# Designing an antibody Fv against a Thermaceae glutaredoxin

The target, a glutaredoxin from Thermaceae: MIRVYGLTGCGPCEVVKLFLKQKNLPFEFLDVQESPEARQKVLEMVGTLTAGVVLEVNGEPIALSGVSIPKLEAWYQEYLRRWRT

The starting Fv: VH: QVQLVQSGGGVVQPRRSLRLSCAASGFTFSDDVMHWVRQAPGKGLEWVAVIRRKGSKKYYADSVKGRFTVSRDNSKNTLYLQMNSLRAEDTSVYYCARDNFLSDDSGFVYIGLDTWGQGTLVTVSS VL: QPVLTQPPSASGSPGQRVTISCSGSSSNIGSNEVNWYQQLPGTAPKLLIYSNNKRPSGVPDRFSGSKSGTSASLAISGLQSEDEAVYYCAAEDSGRSNEWVFGGGTKLTVL

This is the structural model for those sequences.
């Protein structure tokens, strides 16, 4: 299960969601402003609620400091290597 | 410029009611979580209530639960605190505060309670 | 009764450095980021430090924050007379409400 930690309505967050949909990857979106549990999970995994959408698979996070298609493609290739083989 | 301007305080007898208002400007009010925090004379800060941007999720400190109601009217950019069954221990300066995230095209930063209203004194005395 | 523990007072002379401690628990400071607020007499609290050690725009770099375990510290270097205020630490608690908890405040006197 892919989890996306971000803010509802944030532009970078929408880009990530669209990318995952285009790859036919199911995901859960978790809003860190509305969910105390999501906030706590981000703090546990990355140590801060600062910059970036967090993508998490099976407890392994990556904070996207600046969202771009090249970064998402790089994440996707690593995702295929680690979790889909 | 981000501002929170408060009104509605005063002197009131115990068991009576009072409604505080907090008018917001300079930001998209409907997108932010809003809090009430109070400060009894000569004392520290005490959290009172939170209302989420959808308005339906509200939480209260145990000391006010069942007596106080937080609400918002996003069309008027205004936050309210309805205080019923007032007690002497409710005497305080009441602050509204914005719980804020900043976001840009690179990410977001959690700030917390970054903008506070000027405060409204409520005195409950016989 | 404040949830976070601060010394009730602190003092220093102009130009000196002072630190203000803040002690909490695993459910607040231990699991959450710490903010500091400055309250000048007769005014609303003003955000001084957020995310443990970050300064909002307009806050001088002589104010600094740190966190270790369940404790936090505010340091003020180059003390000035206008720094005389009450300082509060604050953090969210790991409850369902996004509840903020505060220290009791430290009254800083500049001698």
């Amino acid at each position: 299960m892919i989890r996306v930690y971000g803010l509802t309505g944030c532009g970078p967050c929408e880009v990530v969601k669209l990318f995952l949909k285009q790859k036919n990857l199911p995901f859960e979106f978790l809003d860190v402003q509305e969910s105390p549990e999501a906030r706590q999970k981000v703090l546990e995994m990355v140590g801060t609620l600062t910059a970036g959408v967090v993508l998490e698979v099976n407890g392994e996070p990556i904070a996207l400091s600046g969202v771009s298609i090249p970064k998402l493609e790089a994440w996707y290739q690593e995702y295929l290597r680690r979790w889909r083989t | 410029q981000v501002q929170l301007v408060q009104s509605g305080g005063g002197v009131v007898q115990p068991r009576r009611s009072l409604r505080l208002s907090c008018a917001a400007s300079g930001f998209t009010f409907s997108d932010d979580v809003m809090h009430w925090v109070r400060q009894a004379p000569g004392k520290g800060l005490e959290w009172v209530a939170v209302i989420r941007r959808k308005g339906s999720k509200k939480y209260y400190a145990d000391s006010v639960k069942g007596r106080f109601t937080v609400s918002r009217d996003n069309s008027k950019n205004t936050l309210y605190l309805q205080m019923n069954s007032l007690r002497a221990e409710d005497t305080s300066v009441y602050y509204c505060a914005r719980d804020n995230f900043l976001s840009d095209d690179s990410g977001f930063v959690y700030i917390g309670l970054d903008t506070w209203g000027q405060g409204t004194l409520v005195t409950v005395s016989s | 009764q404040p949830v976070l523990t601060q010394p009730p007072s602190a003092s220093g002379s102009p130009g000196q450095r002072v630190t203000i401690s803040c002690s909490g628990s695993s459910s607040n400071i231990g699991s959450n980021e710490v903010n500091w607020y400055q309250q000048l007499p007769g005014t609303a609290p003003k955000l001084l430090i957020y995310s443990n050690n970050k300064r909002p725009s307009g806050v001088p770099d002589r104010f600094s924050g740190s966190k270790s375990g369940t404790s936090a510290s505010l340091a003020i270097s180059g003390l000035q007379s206008e720094d005389e205020a009450v300082y509060y630490c604050a953090a969210e608690d790991s409850g369902r409400s996004n509840e903020w908890v505060f220290g009791g405040g430290t009254k800083l006197t500049v001698l």

The site combines target loops (L7, G9, C10, V32 to E34, G47 to G52), strand residue G6 and helical residues P12, C13, R39, V42 and L43. Binder residues are labelled heavy or light and numbered sequentially along each chain, not by an antibody scheme; unlabelled residues are the target's. All structures and outcomes here come from computation, not experiment.

## The heavy-chain loops

In round 1, how is binding affected by heavy G107→F + heavy F108→Q?

Prediction: negatively. Heavy F108 starts against G6, L7, V32, G52 and V53, while heavy G107 has no steady contact. The variant cannot be placed reliably on the target. Polar glutamine may suit this nonpolar patch poorly, or the new ring may crowd the loop.

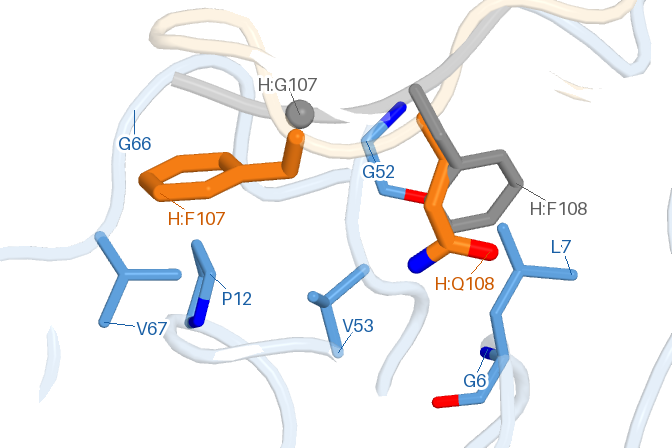
Heavy G107→F + heavy F108→Q near G6, L7, G52 and V53, with old side chains gray, new ones orange and target residues blue. These views use one predicted model apiece and draw its polar contacts as dashes; the discussion ignores those that don't recur across predictions.

If we introduce heavy F101→L + heavy D105→I in round 2, should we expect improvement?

Prediction: no, expect a decline. Heavy F101 rests on L7, V32, Q33 and R39, whereas heavy D105 only grazes P12. The new binding geometry is uncertain, but leucine plausibly covers less of this surface than a flat ring.

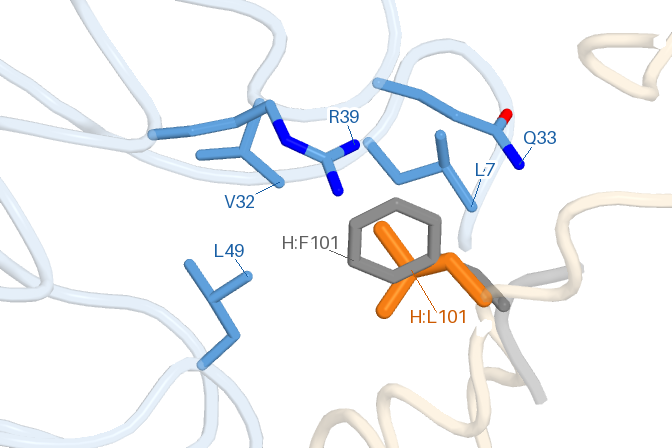
Heavy F101→L beside L7, V32, Q33 and R39.

Is round 3's heavy R52→N an upgrade over the running best?

Prediction: yes, and it is kept. Arginine merely leans on E34; asparagine keeps that contact and adds a hydrogen bond. Elsewhere, heavy D31 and heavy Y110 gain backbone hydrogen bonds to Q33 and T50, although a few contacts fade. This lone substitution suggests that a short, well-placed amide serves better here than a long, oppositely charged side chain.

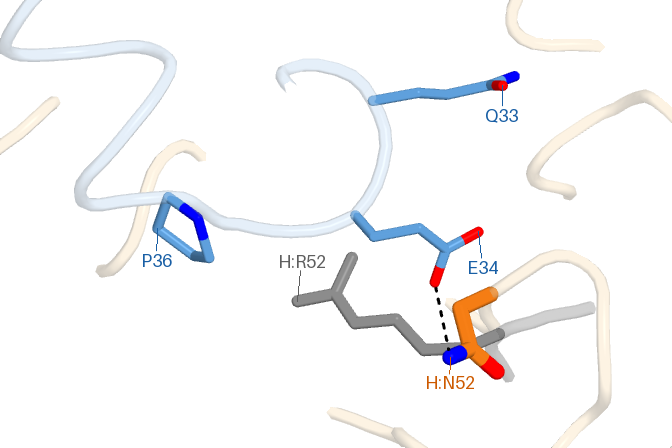
Heavy R52→N beside Q33, E34 and P36.

Does round 4's heavy D99→T + heavy S103→A reduce affinity?

Prediction: yes, affinity seems to decrease. Heavy D99 only brushes Q33, and heavy S103 lies lightly against L7 and C10. The variant has no dependable pose, and such faint contacts do not explain why.

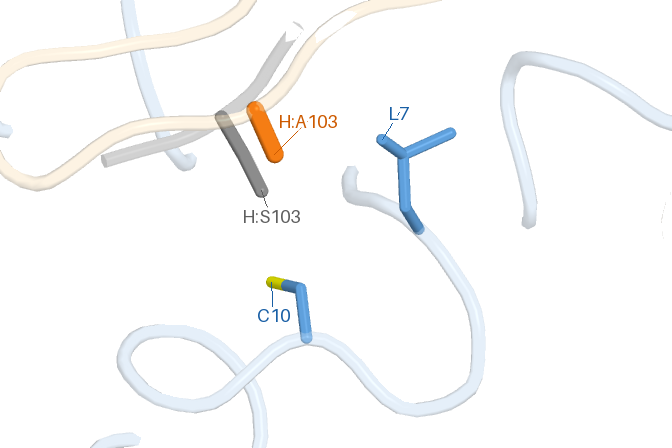
Heavy S103→A near L7 and C10.

## Where the heavy and light chains meet the target

In which direction does round 5's light E33→Y + light S97→W shift affinity?

Prediction: downward, probably a long way. Light E33 packs against T48 and hydrogen-bonds to it, while light S97 skims P36. No convincing complex emerges. The bulky rings may not fit, and tyrosine gives up a carboxylate well suited to accepting hydrogen bonds.

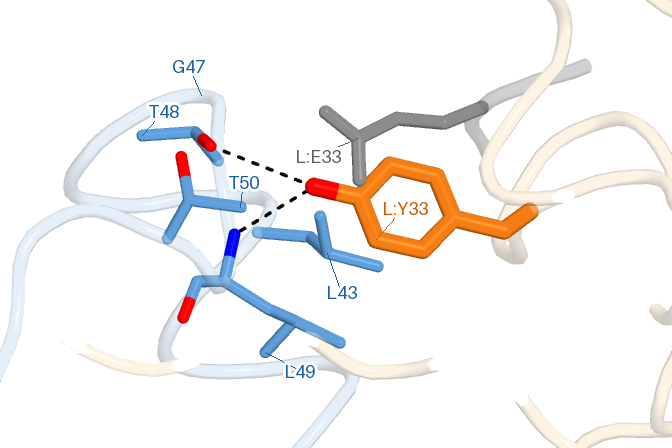
Light E33→Y beside L43, T48, L49 and T50.

In round 6, what do heavy R53→K + light N98→R do to binding?

Prediction: they help, and both carry forward. Heavy K53 keeps the hydrogen bond to Q33 and packing on Q33 and E34, but loses salt bridges to target D31 and E34 and a bond to the T8 backbone. Light position 98 trades packing on R39 for a hydrogen bond to the Q33 backbone and contact with P36, bringing its positive charge close to R39. These contacts, and heavy F108's new one with A51, may outweigh the electrostatic costs.

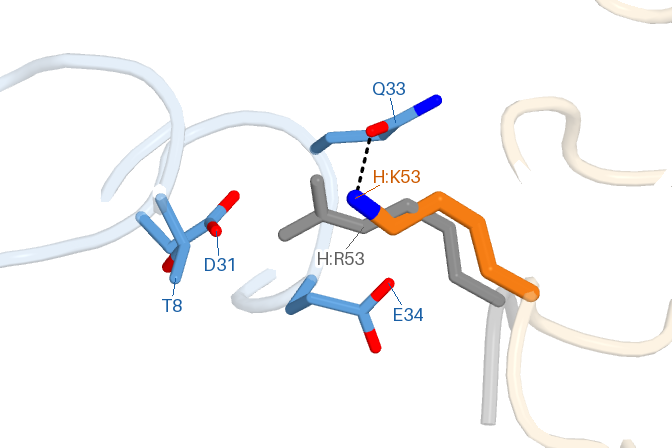
Heavy R53→K among target T8, D31, Q33 and E34.

Should we expect round 7's heavy D31→K + heavy V33→P + heavy S103→A to improve the binder?

Prediction: yes, improvement is expected, so this becomes the running best. Heavy position 31 still bonds to Q33 through its backbone, proline packs on Q33 as valine did, and alanine still grazes L7 and C10. The contacts leave the gain unexplained. Alanine's acceptance here does point toward heavy D99→T as the likelier problem in round 4.

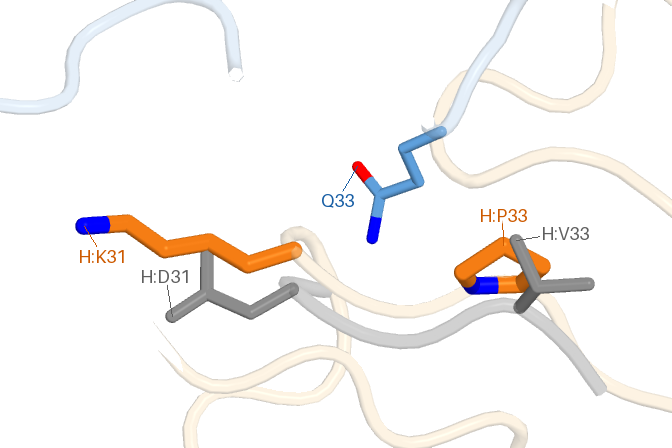
Heavy D31→K + heavy V33→P beside Q33.

Is round 8's heavy D32→N + heavy N52→K + light R98→Q an upgrade?

Prediction: no, it is a large downgrade. Heavy position 32 stays marginal. Light Q98 touches P36 and removes a positive charge near R39, but heavy K52 puts another there, swapping the E34 hydrogen bond for one to the Q33 backbone. Heavy F108 also loses A51, and light S51 loses T50. The result fits round 3's preference for asparagine, without isolating it.

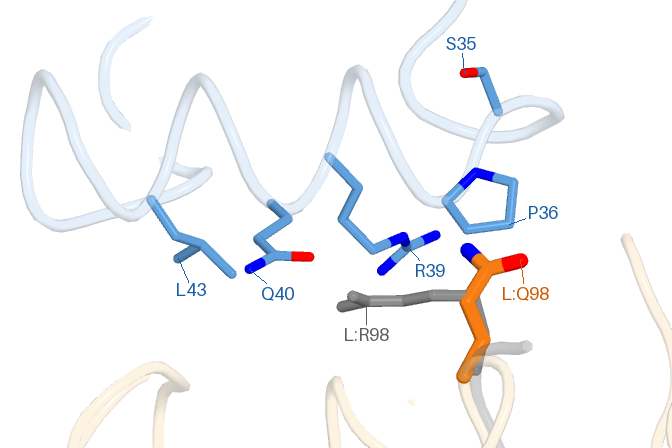
Light R98→Q near P36, R39 and Q40.

Does round 9's light S51→G + light R98→K weaken binding?

Prediction: yes, affinity seems to fall sharply. Glycine lacks the hydroxyl with which light S51 can hydrogen-bond to T50, and that contact vanishes. Light K98 bonds to the Q33 backbone but remains a like charge beside R39. Heavy F108 shifts from C10, C13 and V53 toward V32 and L49. Losing the T50 bond is a plausible cause, though lysine may contribute.

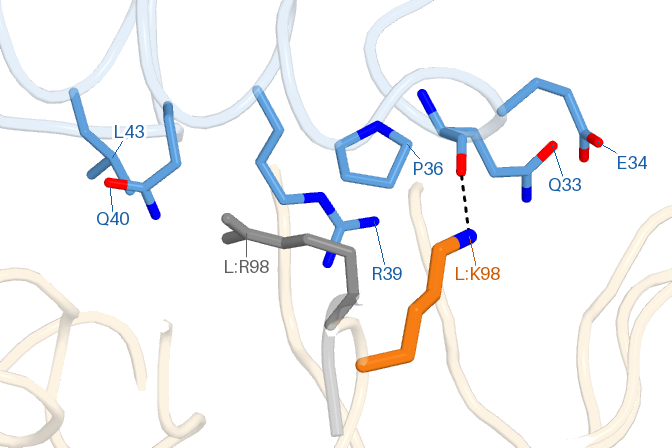
Light R98→K near Q33, P36 and R39.

## The heavy CDR3 loop and its neighbours

Which way does round 10's heavy K57→G + heavy L102→G + heavy G107→L move affinity?

Prediction: downward, with a large drop likely. The new glycines give up faint contacts with E34 and L7. Heavy position 107, previously just within reach of A51 and G52, now packs on S65. Such small contact changes hardly account for the drop; moving glycines around may disturb the loops' shapes.

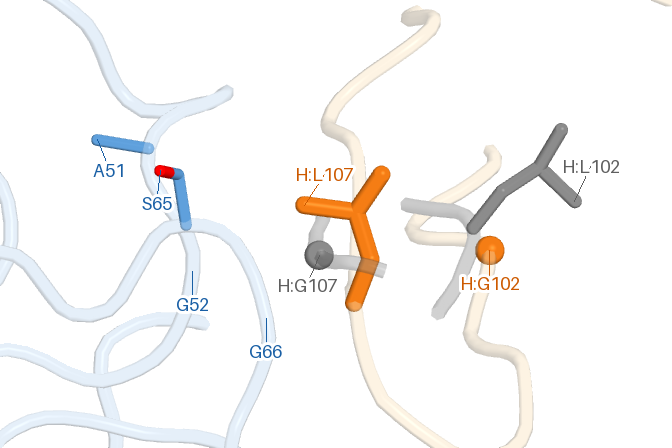
Heavy L102→G + heavy G107→L, with A51, G52, S65 and G66.

How does binding respond to round 11's heavy P33→T + heavy F108→H + light N32→L?

Prediction: very negatively. Heavy F108 nestles among G6, L7, C10, C13 and A51 to V53, and its backbone bonds to A51. The smaller, more polar histidine only skims the area, and threonine loosens the contact with Q33. Light L32 gains packing on R39 and Q40, apparently too little to compensate. As in round 1, the patch seems to prefer a nonpolar ring.

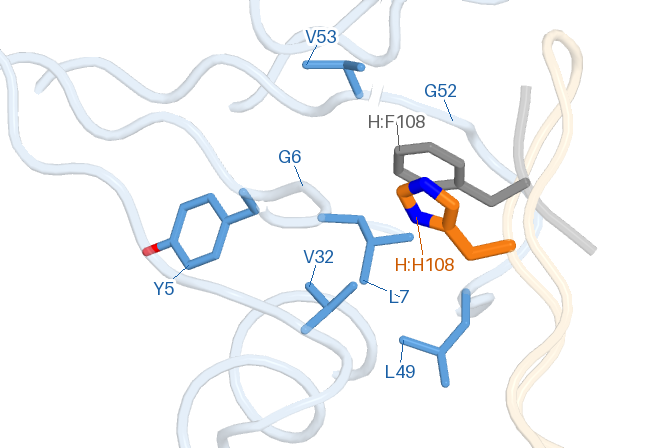
Heavy F108→H among G6, L7, V32, L49 and G52.

Would we expect round 12's light N32→I + light S94→V to bring improvement?

Prediction: no, expect a decline. Light position 32 remains peripheral, while valine exchanges serine's hydrogen bond to Q40 for packing on P36. Light S31 picks up Q40, but heavy N52 and heavy K53 let go of E34. Extra hydrophobic bulk seems a poor trade at this polar edge.

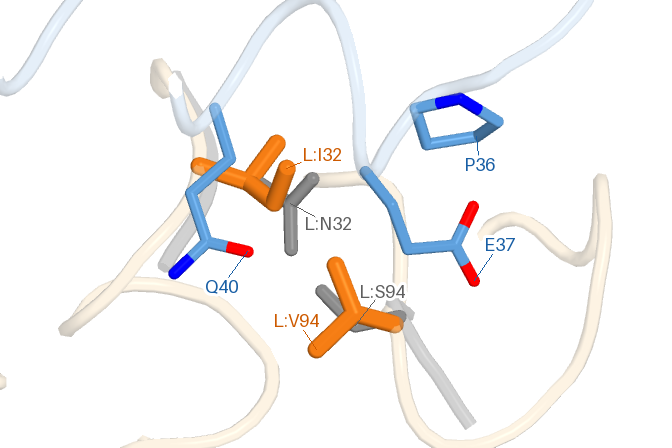
Light N32→I + light S94→V near P36, E37 and Q40, with the old binder overlaid on the new pose.

Does round 13's heavy V109→T + heavy Y110→L + light E33→D upgrade the running best?

Prediction: no, it is a major downgrade. Heavy V109 lies on T50. Heavy Y110 packs on R39 and L49 and hydrogen-bonds to R39 and T50, while light E33 bonds to T48 and the L49 backbone. The variant's placement is unresolved. Leucine lacks tyrosine's ring and hydroxyl, but all three substitutions disturb the same target loop, so any could matter.

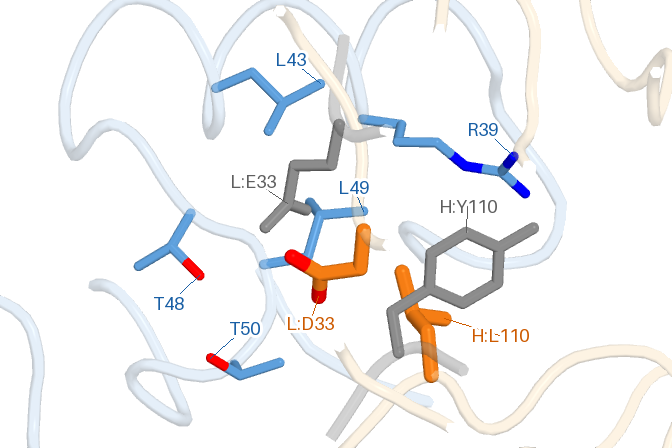
Heavy Y110→L + light E33→D beside R39, T48, L49 and T50.

Does round 14's heavy L102→R + heavy D104→T lower affinity?

Prediction: no, affinity seems to increase, and both are retained. The positions only graze L7 and P12, before and after. Nearby, heavy F101 gains packing on R39, heavy A103 on C10 and heavy F108 on V32, though hydrogen bonds to E34 and G66 lapse. The benefit may come indirectly, from how the loop settles.

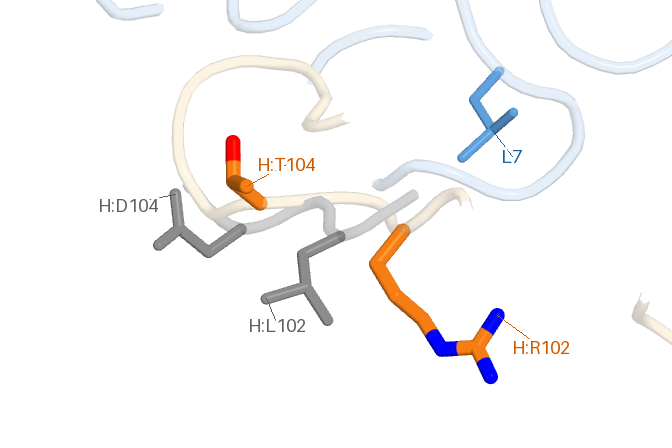
Heavy L102→R + heavy D104→T, with L7.

In which direction does round 15's heavy N100→Q + heavy D105→S + light E33→D push affinity?

Prediction: upward, and all three are kept. Heavy position 100 still makes no steady contact, and heavy position 105 stays at the fringe of P12. Light D33 preserves glutamate's hydrogen bonds to T48 and the L49 backbone, which shifts suspicion in round 13 toward the heavy substitutions. Heavy N52 regains E34, heavy K57 bonds to its backbone, and heavy P33 packs on Q33. No single substitution can claim the gain.

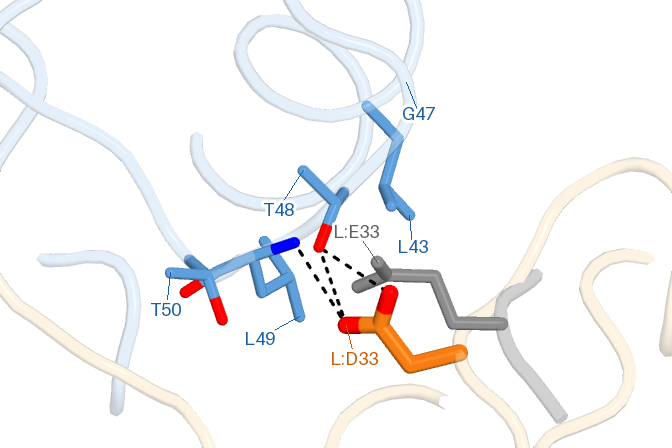
Light E33→D beside T48, L49 and T50.

## What this target wants

Round 15 gives the best design, predicted to bind far better than the start, with a confidently modelled interface.

Its sequence: VH: QVQLVQSGGGVVQPRRSLRLSCAASGFTFSKDPMHWVRQAPGKGLEWVAVINKKGSKKYYADSVKGRFTVSRDNSKNTLYLQMNSLRAEDTSVYYCARDQFRATSSGFVYIGLDTWGQGTLVTVSS VL: QPVLTQPPSASGSPGQRVTISCSGSSSNIGSNDVNWYQQLPGTAPKLLIYSNNKRPSGVPDRFSGSKSGTSASLAISGLQSEDEAVYYCAAEDSGRSREWVFGGGTKLTVL

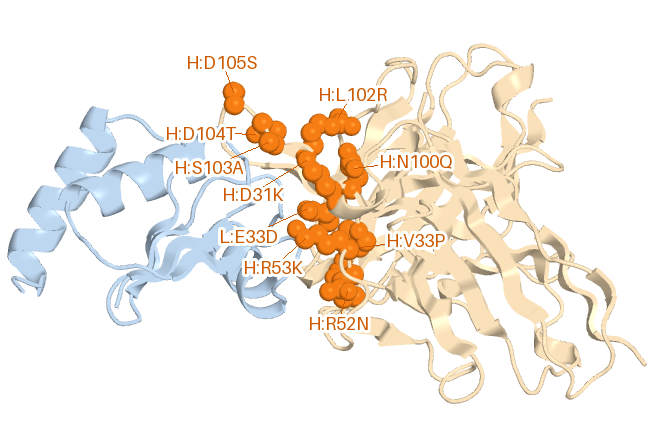
The final complex, target pale blue and binder pale orange, with side chains that differ from the start as orange spheres.

The predictions favor an aromatic core: heavy F101 and heavy F108 over L7, V32 and L49, with heavy V109 and heavy Y110 along L49 and T50. Around it they favor compact hydrogen-bonding side chains: heavy N52 for E34, a carboxylate at light position 33 for T48 and L49, and light S51 for T50. Heavy K53 bonds to Q33 and light E92 pairs with R39. Light R98 is tolerated beside R39, and both designs that replace it fare much worse.

They disfavor polar replacements for heavy F108, long basic residues at heavy position 52, bulk at heavy position 107 or light position 33, and hydrophobic swaps around Q40. Only heavy R52→N is tested alone, so the other preferences are inferred from combinations.